# An antibody Fv against a Kalanchoe leucine-rich repeat protein

A loop tyrosine, surrounded by antibody side chains, was the most distinctive residue of this site on a leucine-rich repeat-containing N-terminal plant-type domain-containing protein from Kalanchoe fedtschenkoi. All structures, and all judgments of whether a mutation helped, hurt or preserved binding, were computed rather than measured.

Target: MTDPCTWYHITCNNANRVIRIELYENNIQGSIPSELGDLKNLLSLDLNNNNISGIISPSLRNLKQLVILRLNDYPLLSGKVPADLSNLKLLNVSNTQVIRPPPPPSPTS

Starting Fv: VH: EVQLEESGPELVKPGASVKISCKASGYDIDIYDRNWLRQKPGQGLEWIGWVWINHPRDNEKFKDKATLTADTSSSIVYMHLSSLTSDDNAVYFCTRGKYHHRFEYWGEGTLLTVSS VL: DILMTQTPLSLPVSLGDQASISCRSSQSLLDPFGKNYLEWYLQKPGQSPTLLIYKASNRLSGVPDRFSGSGSGTDFTLKISRVEAEDLGVYYCFQALTIPFTFGAGTKLEVK

A model of the two together, with the target as the first chain:
Amino acid sequence: MTDPCTWYHITCNNANRVIRIELYENNIQGSIPSELGDLKNLLSLDLNNNNISGIISPSLRNLKQLVILRLNDYPLLSGKVPADLSNLKLLNVSNTQVIRPPPPPSPTS
Amino acid sequence: EVQLEESGPELVKPGASVKISCKASGYDIDIYDRNWLRQKPGQGLEWIGWVWINHPRDNEKFKDKATLTADTSSSIVYMHLSSLTSDDNAVYFCTRGKYHHRFEYWGEGTLLTVSS
Amino acid sequence: DILMTQTPLSLPVSLGDQASISCRSSQSLLDPFGKNYLEWYLQKPGQSPTLLIYKASNRLSGVPDRFSGSGSGTDFTLKISRVEAEDLGVYYCFQALTIPFTFGAGTKLEVK
């Protein structure tokens, strides 16, 4: 395995920091690694259409910049999406046991 | 319906720069990235790079030739080509990929001609 | 960089024939999850390329079933079971595993 930024599953910015992980349609099994919470620049995590199970790691709260989270269609996936993820524009946890964060207090703009 | 509108043909002098655009409509640019490719006359295809939202990734071969940027509010991506020579004569294609590839939608191409 | 080698470079056929195009990569295109990141494109004269096959064997929606992709690792094949006039043009294989992404040189499918 060479530089992960050259791998099609991984999108990096020009500073070679990981900003997107796309493991869609790859028959991945098991739980979401807690180490993903170390990727502080991550904007998108798309793991749908695999065979993921288990409990969402609390370490995902560290992904403060996350804009997209797609974890749908995993009936054995559970846990809570951290409310700390205030930048989410797209959250898809349909057909899972995952608990969505409560909506943020309403700013009017 | 996905549409990719590239800017029109360019005729430029050697040493000049040009900025080619690709405007997208009909899809969510936060999910899909746009790629630039080129095809020199009578030759095959080369991948130049992609832009996802406003985050570019360049083929290292083109790092001193092409700069990729985006205006996310207008859904336009740009490719700035510098220090042009006749070696840069090509059609430049904008595509929409899924995860950097699966180029399902293509612009019509932008013909660049560098004349002496 | 992964070198993509297509054979043949020119493939004359009669309409209705079967056609077979080979693509060989200098490195394996198999990812850690068992998927081959090889794509096939067709460029008809005067047109932009179009995607036919992704992940070695998956036809894009709307692509006729006479097109089939196969192979794994470094050796891939595109077959057209019964060539029609609309299938004529240049076929490219494309690796989408690692940057820089690279194309083969093309195979021109043309009438004898």

Numbering is sequential along each chain. Antibody residues are marked heavy or light, and unmarked residues belong to the target. The light chain initially gathered around that tyrosine, Tyr8, while the heavy chain covered the strands carrying Ile19 and Arg20. Each design was made from, and compared with, the best so far, called the working design.

## Around the Tyr8 loop

Light Thr98Leu — predicted call: no difference. This CDR-L3 threonine had only grazed Thr6, and leucine grazed Thr6 and Trp7. The extra hydrophobic bulk found little to rest against and was not kept.

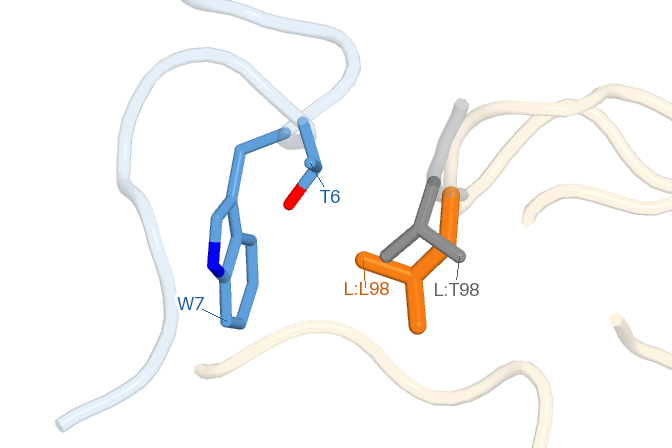
Light Thr98Leu beside target Thr6 and Trp7, with the old side chain gray, the new one orange and target residues blue. The close-ups each come from a single predicted structure, whose polar contacts are dashed; the text counts only contacts that most of the models share.

Variant heavy Lys98Tyr + heavy His100Gly + light Leu97Val led to a predicted affinity loss. Heavy Lys98 had lain against Tyr24, and light Leu97 against Tyr8. Heavy His100 had contacted Tyr8 and hydrogen-bonded to Thr11 and Arg20. Glycine removes that side chain entirely, a plausible cost, but the variant could not be docked reliably and no single cause was isolated.

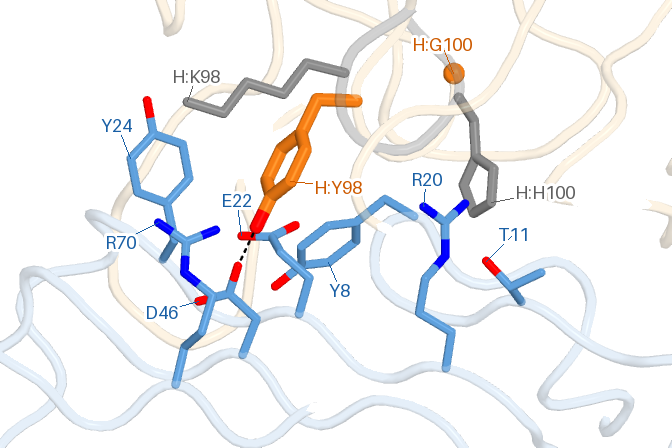
Heavy Lys98Tyr + heavy His100Gly near target Tyr8, Thr11, Arg20 and Tyr24.

Under heavy Pro56Tyr + light Asp31Arg, predicted affinity for the target went down. Heavy Pro56 had skimmed Asn14, while light Asp31 had packed against Tyr8 and hydrogen-bonded to it. A long, positive arginine may have fitted poorly there, although without a dependable model the tyrosine remained equally suspect.

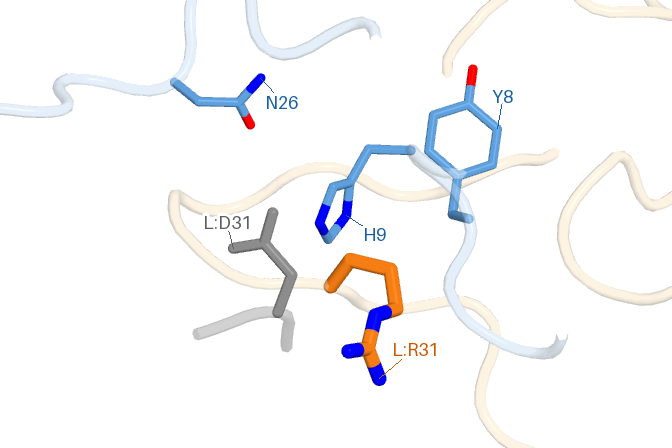
Light Asp31Arg near target Tyr8, His9 and Asn26.

Heavy Pro56Leu + light Tyr37Phe — predicted call: worse. Light Tyr37, in CDR-L1, had rested on Tyr8 and hydrogen-bonded to Tyr8 and Asn26. Phenylalanine lacks the hydroxyl for those bonds, but the proline near Asn14 changed too. The binding arrangement was uncertain, leaving the cause open.

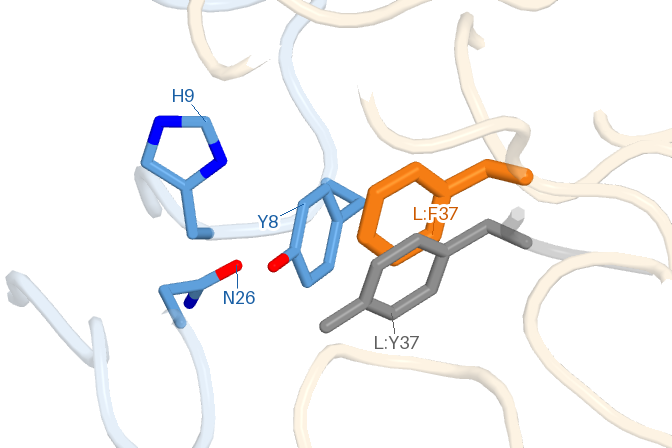
Light Tyr37Phe near target Tyr8, His9 and Asn26.

Variant light Phe33Ser + light Leu97Phe gave predicted affinity parity. Light Phe33 had covered His9, Leu23, Asn26 and Ile28, whereas serine just reached Asn26. Light Phe97 met Tyr8 more loosely than leucine had. The contacts did not explain why so much packing could go at no apparent cost. The starting Fv remained the working design.

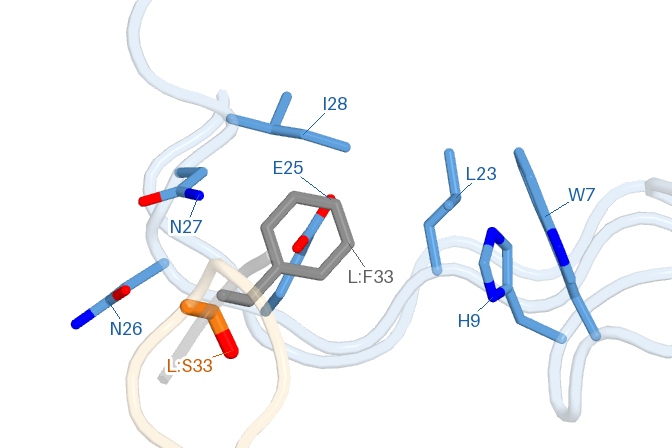
Light Phe33Ser near target His9, Leu23, Asn26 and Ile28.

## The strand face and adjoining loops

Under heavy Ile31Leu + heavy Tyr99Arg, predicted affinity went up. In CDR-H1, isoleucine had only brushed Arg20, Arg70 and Leu90, while leucine settled against Ile68 and Leu90, apparently a better shape for that hydrophobic patch. In CDR-H3, tyrosine had contacted Glu22 and Tyr24 and hydrogen-bonded to Asp46. Arginine kept the Tyr24 contact and bonded to Asn48, despite lying near the likewise positive Arg70. Both mutations entered the working design, their contributions unseparated.

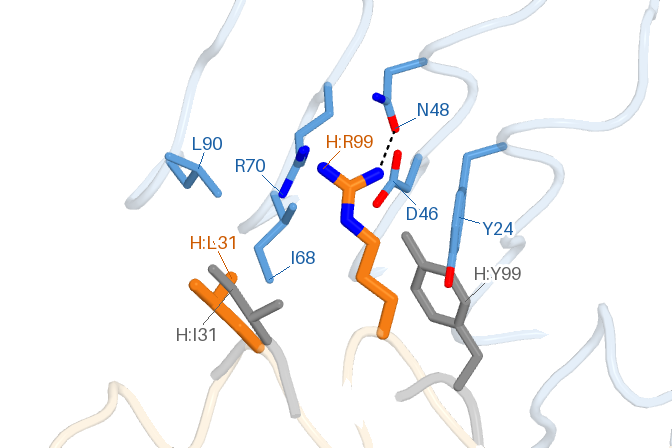
Heavy Tyr99Arg + heavy Ile31Leu near target Tyr24, Asn48, Ile68 and Leu90, with the old binder laid onto the new pose.

Heavy Arg57Ile + heavy His100Val + light Phe33Tyr + light Lys35Asn — predicted call: worse. Heavy Arg57 had hydrogen-bonded to the Cys5 backbone, which an isoleucine side chain cannot do. Heavy His100 had contacted Tyr8, light Phe33 the Leu23, Asn26 and Ile28 patch, and light Lys35 Asn26. No trustworthy complex emerged to show which change mattered.

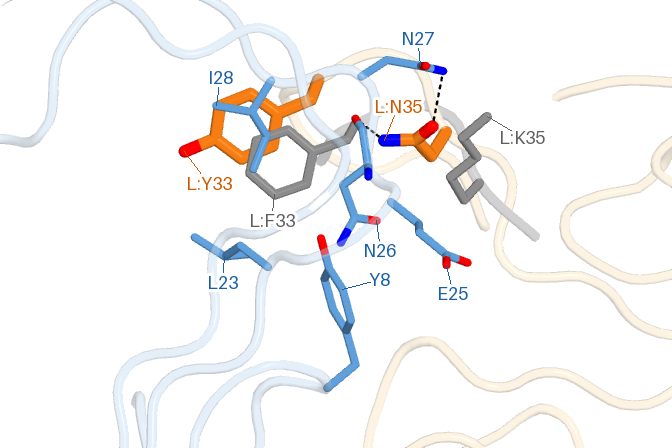
Light Phe33Tyr + light Lys35Asn near target Leu23, Asn26 and Ile28.

Variant light Tyr37Thr came out at predicted affinity parity. Threonine still lay against Tyr8 but gave up the hydrogen bond to Asn26. Light Phe101 gained contact with Tyr8, and light Asp31 lost a bond to His9. The ring and its Asn26 bond thus seemed dispensable, and the working design stayed unchanged.

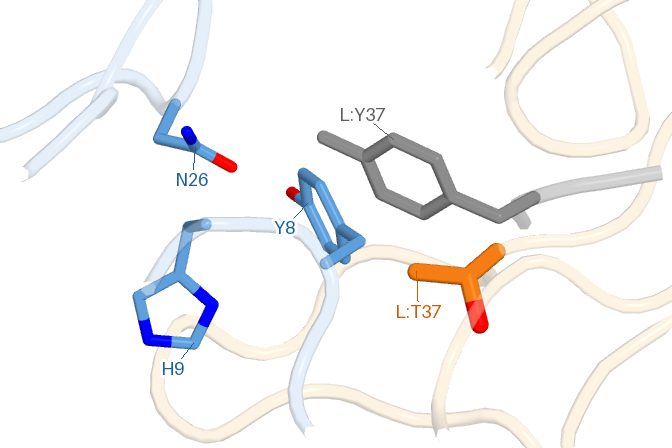
Light Tyr37Thr near target Tyr8, His9 and Asn26.

Under heavy Pro56Thr + light Asp31Thr + light Tyr37Thr + light Ala96Arg, predicted affinity rose. Where proline had hardly met Asn14, heavy Thr56 hydrogen-bonded to it through both backbone and side chain, and heavy Asp58 added a backbone bond. Threonine offers a backbone NH and a hydroxyl, both absent from proline, which plausibly suited this polar loop.

Light Thr31 traded the His9 bond for packing on Tyr8, and light Thr37 again kept Tyr8 contact without the Asn26 bond. Light Arg96, like alanine, only grazed Tyr8. Contacts with Thr6 and Trp7 were lost elsewhere. All four mutations were carried forward, with credit belonging to the set.

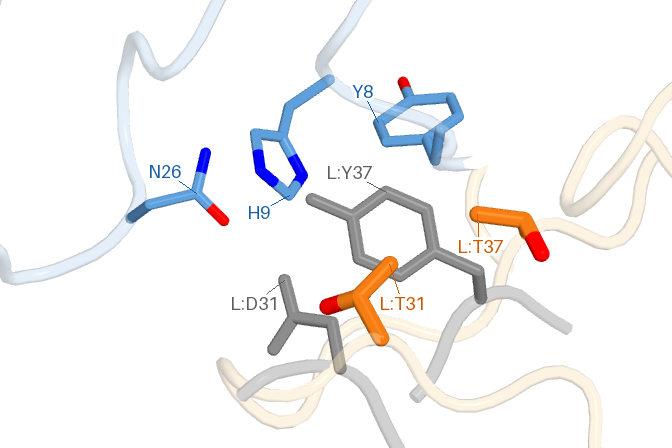
Light Tyr37Thr + light Asp31Thr near target Tyr8, His9 and Asn26.

Heavy Asp30Ser + heavy Leu31Ile + heavy Thr56Ala + light Thr37Asn — predicted call: much worse. Heavy Ser30 lost the salt bridge to Lys89, and the one from heavy Asp28 went too. Heavy Ile31 loosened the packing on Ile68 and Leu90, and heavy Ala56 lost the Asn14 hydrogen bonds. Light Asn37 still met Tyr8. Weakening several heavy-chain anchors together probably explained the size of the drop.

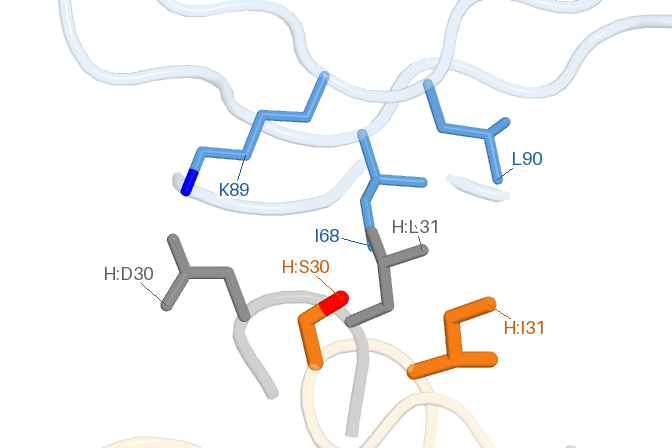
Heavy Leu31Ile + heavy Asp30Ser near target Ile68, Lys89 and Leu90.

## The interface margins and CDR-H2

Variant heavy Arg102Pro showed predicted affinity parity. This CDR-H3 arginine had initially paired with Glu25, but by now neither it nor proline held a consistent target contact. Nearby, heavy Arg99 exchanged Tyr24 packing and an Asp46 salt bridge for contacts with Tyr8 and the Ile10 backbone. The rearrangement brought no net benefit and was not adopted.

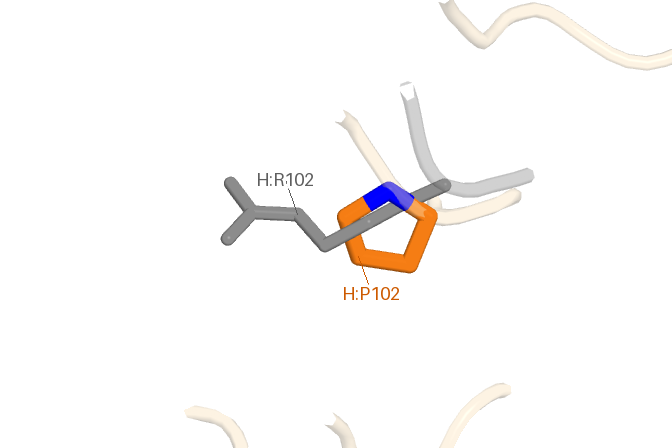
Heavy Arg102Pro, with no target residue close enough to be drawn.

Under heavy Arg34Met + light Pro32Ser + light Thr98Arg, predicted affinity increased. Heavy position 34 and light position 32 made no lasting target contact before or after. Light Arg98 reached the Thr6 backbone with a hydrogen bond that threonine had not made, and heavy Leu31 gained contact with Lys89. A long donor may have suited this edge, though indirect effects of the other two mutations were also possible. All three joined the working design.

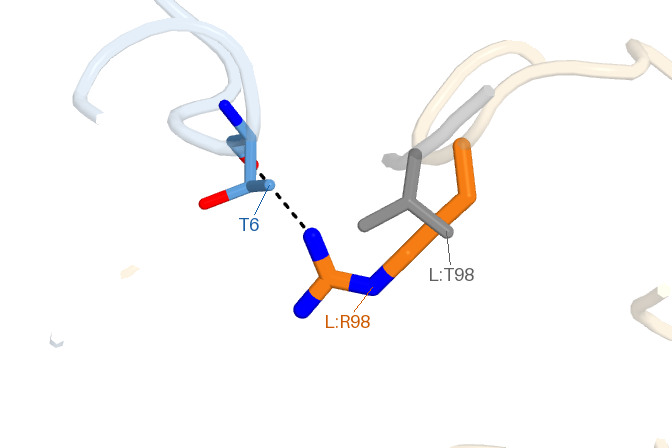
Light Thr98Arg beside target Thr6.

Heavy Arg57Lys — predicted call: better. Both side chains hydrogen-bonded to the Cys12 backbone, while heavy His55 lost contacts with Asn13 and Leu43. The contacts did not account for this single-mutation gain. Lysine was kept.

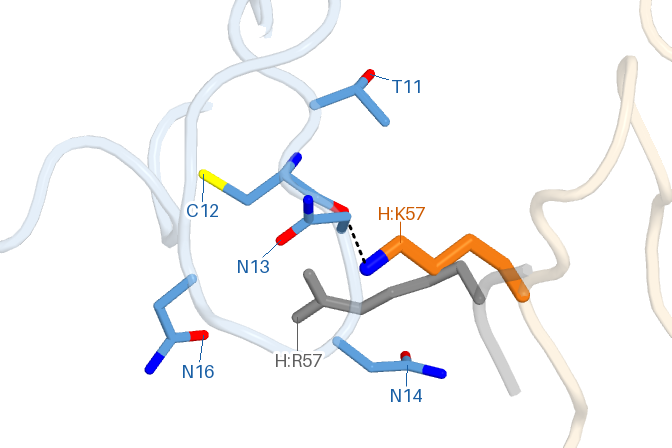
Heavy Arg57Lys near target Cys12, Asn13 and Asn14.

Variant heavy Ile53Leu resulted in predicted affinity parity. Leucine packed against Leu43 and Val67, which isoleucine had only skimmed. Closer hydrophobic contact here was evidently not enough to help, so isoleucine stayed.

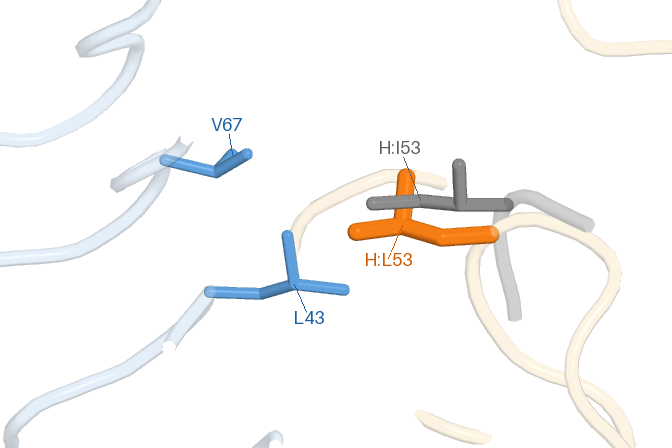
Heavy Ile53Leu beside target Leu43 and Val67.

## The Ile68 patch, Arg20 and Tyr8

Under heavy Leu31Ser + heavy Lys57Tyr, predicted affinity fell steeply. Small, polar serine barely reached Ile68, where leucine had packed. Tyrosine lost the Cys12 backbone bond and merely brushed Asn14. The heavy Asp28 salt bridge to Lys89 and heavy Trp50 contact with Arg20 also disappeared. Either mutation, or both, could have loosened the heavy chain's hold.

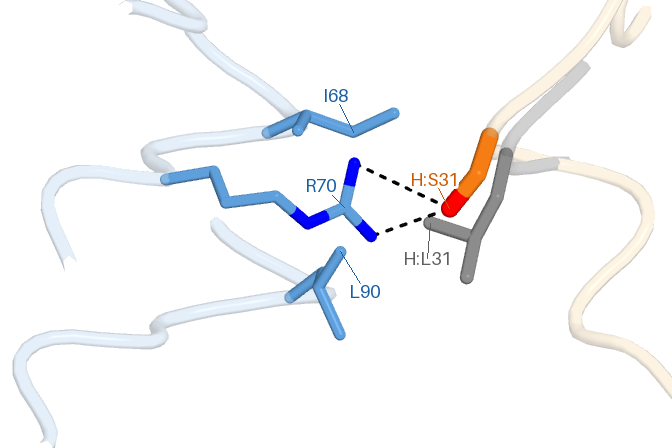
Heavy Leu31Ser near target Ile68, Arg70 and Leu90, with the old binder laid onto the new pose.

Heavy Asp33Phe + light Thr31Ile + light Lys35Tyr + light Arg98Glu — predicted call: worse. Heavy Phe33 replaced a salt bridge to Arg20 with simple packing, and heavy Trp50 lost its Arg20 contact. Light Ile31 stayed against Tyr8. Light Tyr35 packed on and hydrogen-bonded to Tyr8, where lysine had grazed Glu25 and Asn26. Light Glu98 lost the arginine's by now faint touch on Thr6. Removing the charge partner of Arg20 may have outweighed the new contacts, though this was not tested alone.

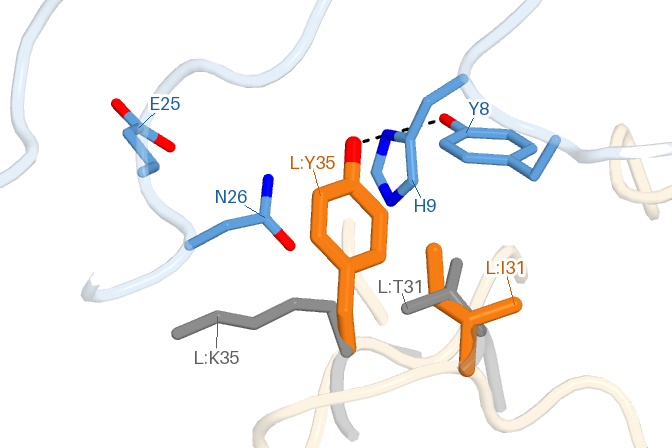
Light Lys35Tyr + light Thr31Ile near target Tyr8, Glu25 and Asn26.

## What the target wanted

The best design was the one completed by heavy Arg57Lys. It carried heavy Ile31Leu + Arg34Met + Pro56Thr + Arg57Lys + Tyr99Arg and light Asp31Thr + Pro32Ser + Tyr37Thr + Ala96Arg + Thr98Arg. It was predicted to bind far better than the start, with moderate confidence in the modelled interface.

Final Fv: VH: EVQLEESGPELVKPGASVKISCKASGYDIDLYDMNWLRQKPGQGLEWIGWVWINHTKDNEKFKDKATLTADTSSSIVYMHLSSLTSDDNAVYFCTRGKRHHRFEYWGEGTLLTVSS VL: DILMTQTPLSLPVSLGDQASISCRSSQSLLTSFGKNTLEWYLQKPGQSPTLLIYKASNRLSGVPDRFSGSGSGTDFTLKISRVEAEDLGVYYCFQRLRIPFTFGAGTKLEVK

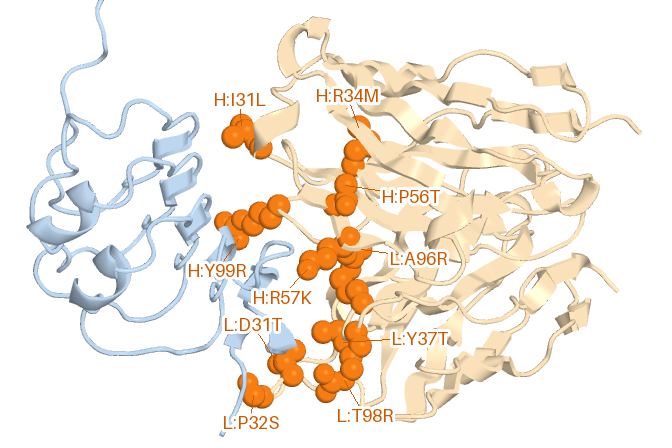
The final complex, with the target pale blue, the binder pale orange and side chains that differ from the start as orange spheres.

The predictions favored complementary charges: heavy Asp28 and Asp30 at Lys89, heavy Asp33 at Arg20, heavy Arg99 at Asp46 and light Lys55 at Glu25. Heavy Trp50 and Trp52 supplied broad aromatic packing around Ile19 and Arg20, with heavy Leu31 on Ile68. Along the Cys12 to Asn14 stretch, the favored designs had hydrogen-bond donors, threonine at heavy 56 and lysine at heavy 57. Tyr8 was enclosed by heavy His101 and light Thr31, Thr37 and Leu97, so modest side chains sufficed on its light-chain side.

The predictions disfavored combinations that removed the heavy CDR-H1 acids or leucine, replaced heavy His100 with a small residue, or put large hydrophobic side chains at heavy 56 or 57, although these changes were never tested singly. Extra hydrophobic contact at light 98 or heavy 53 brought no predicted gain.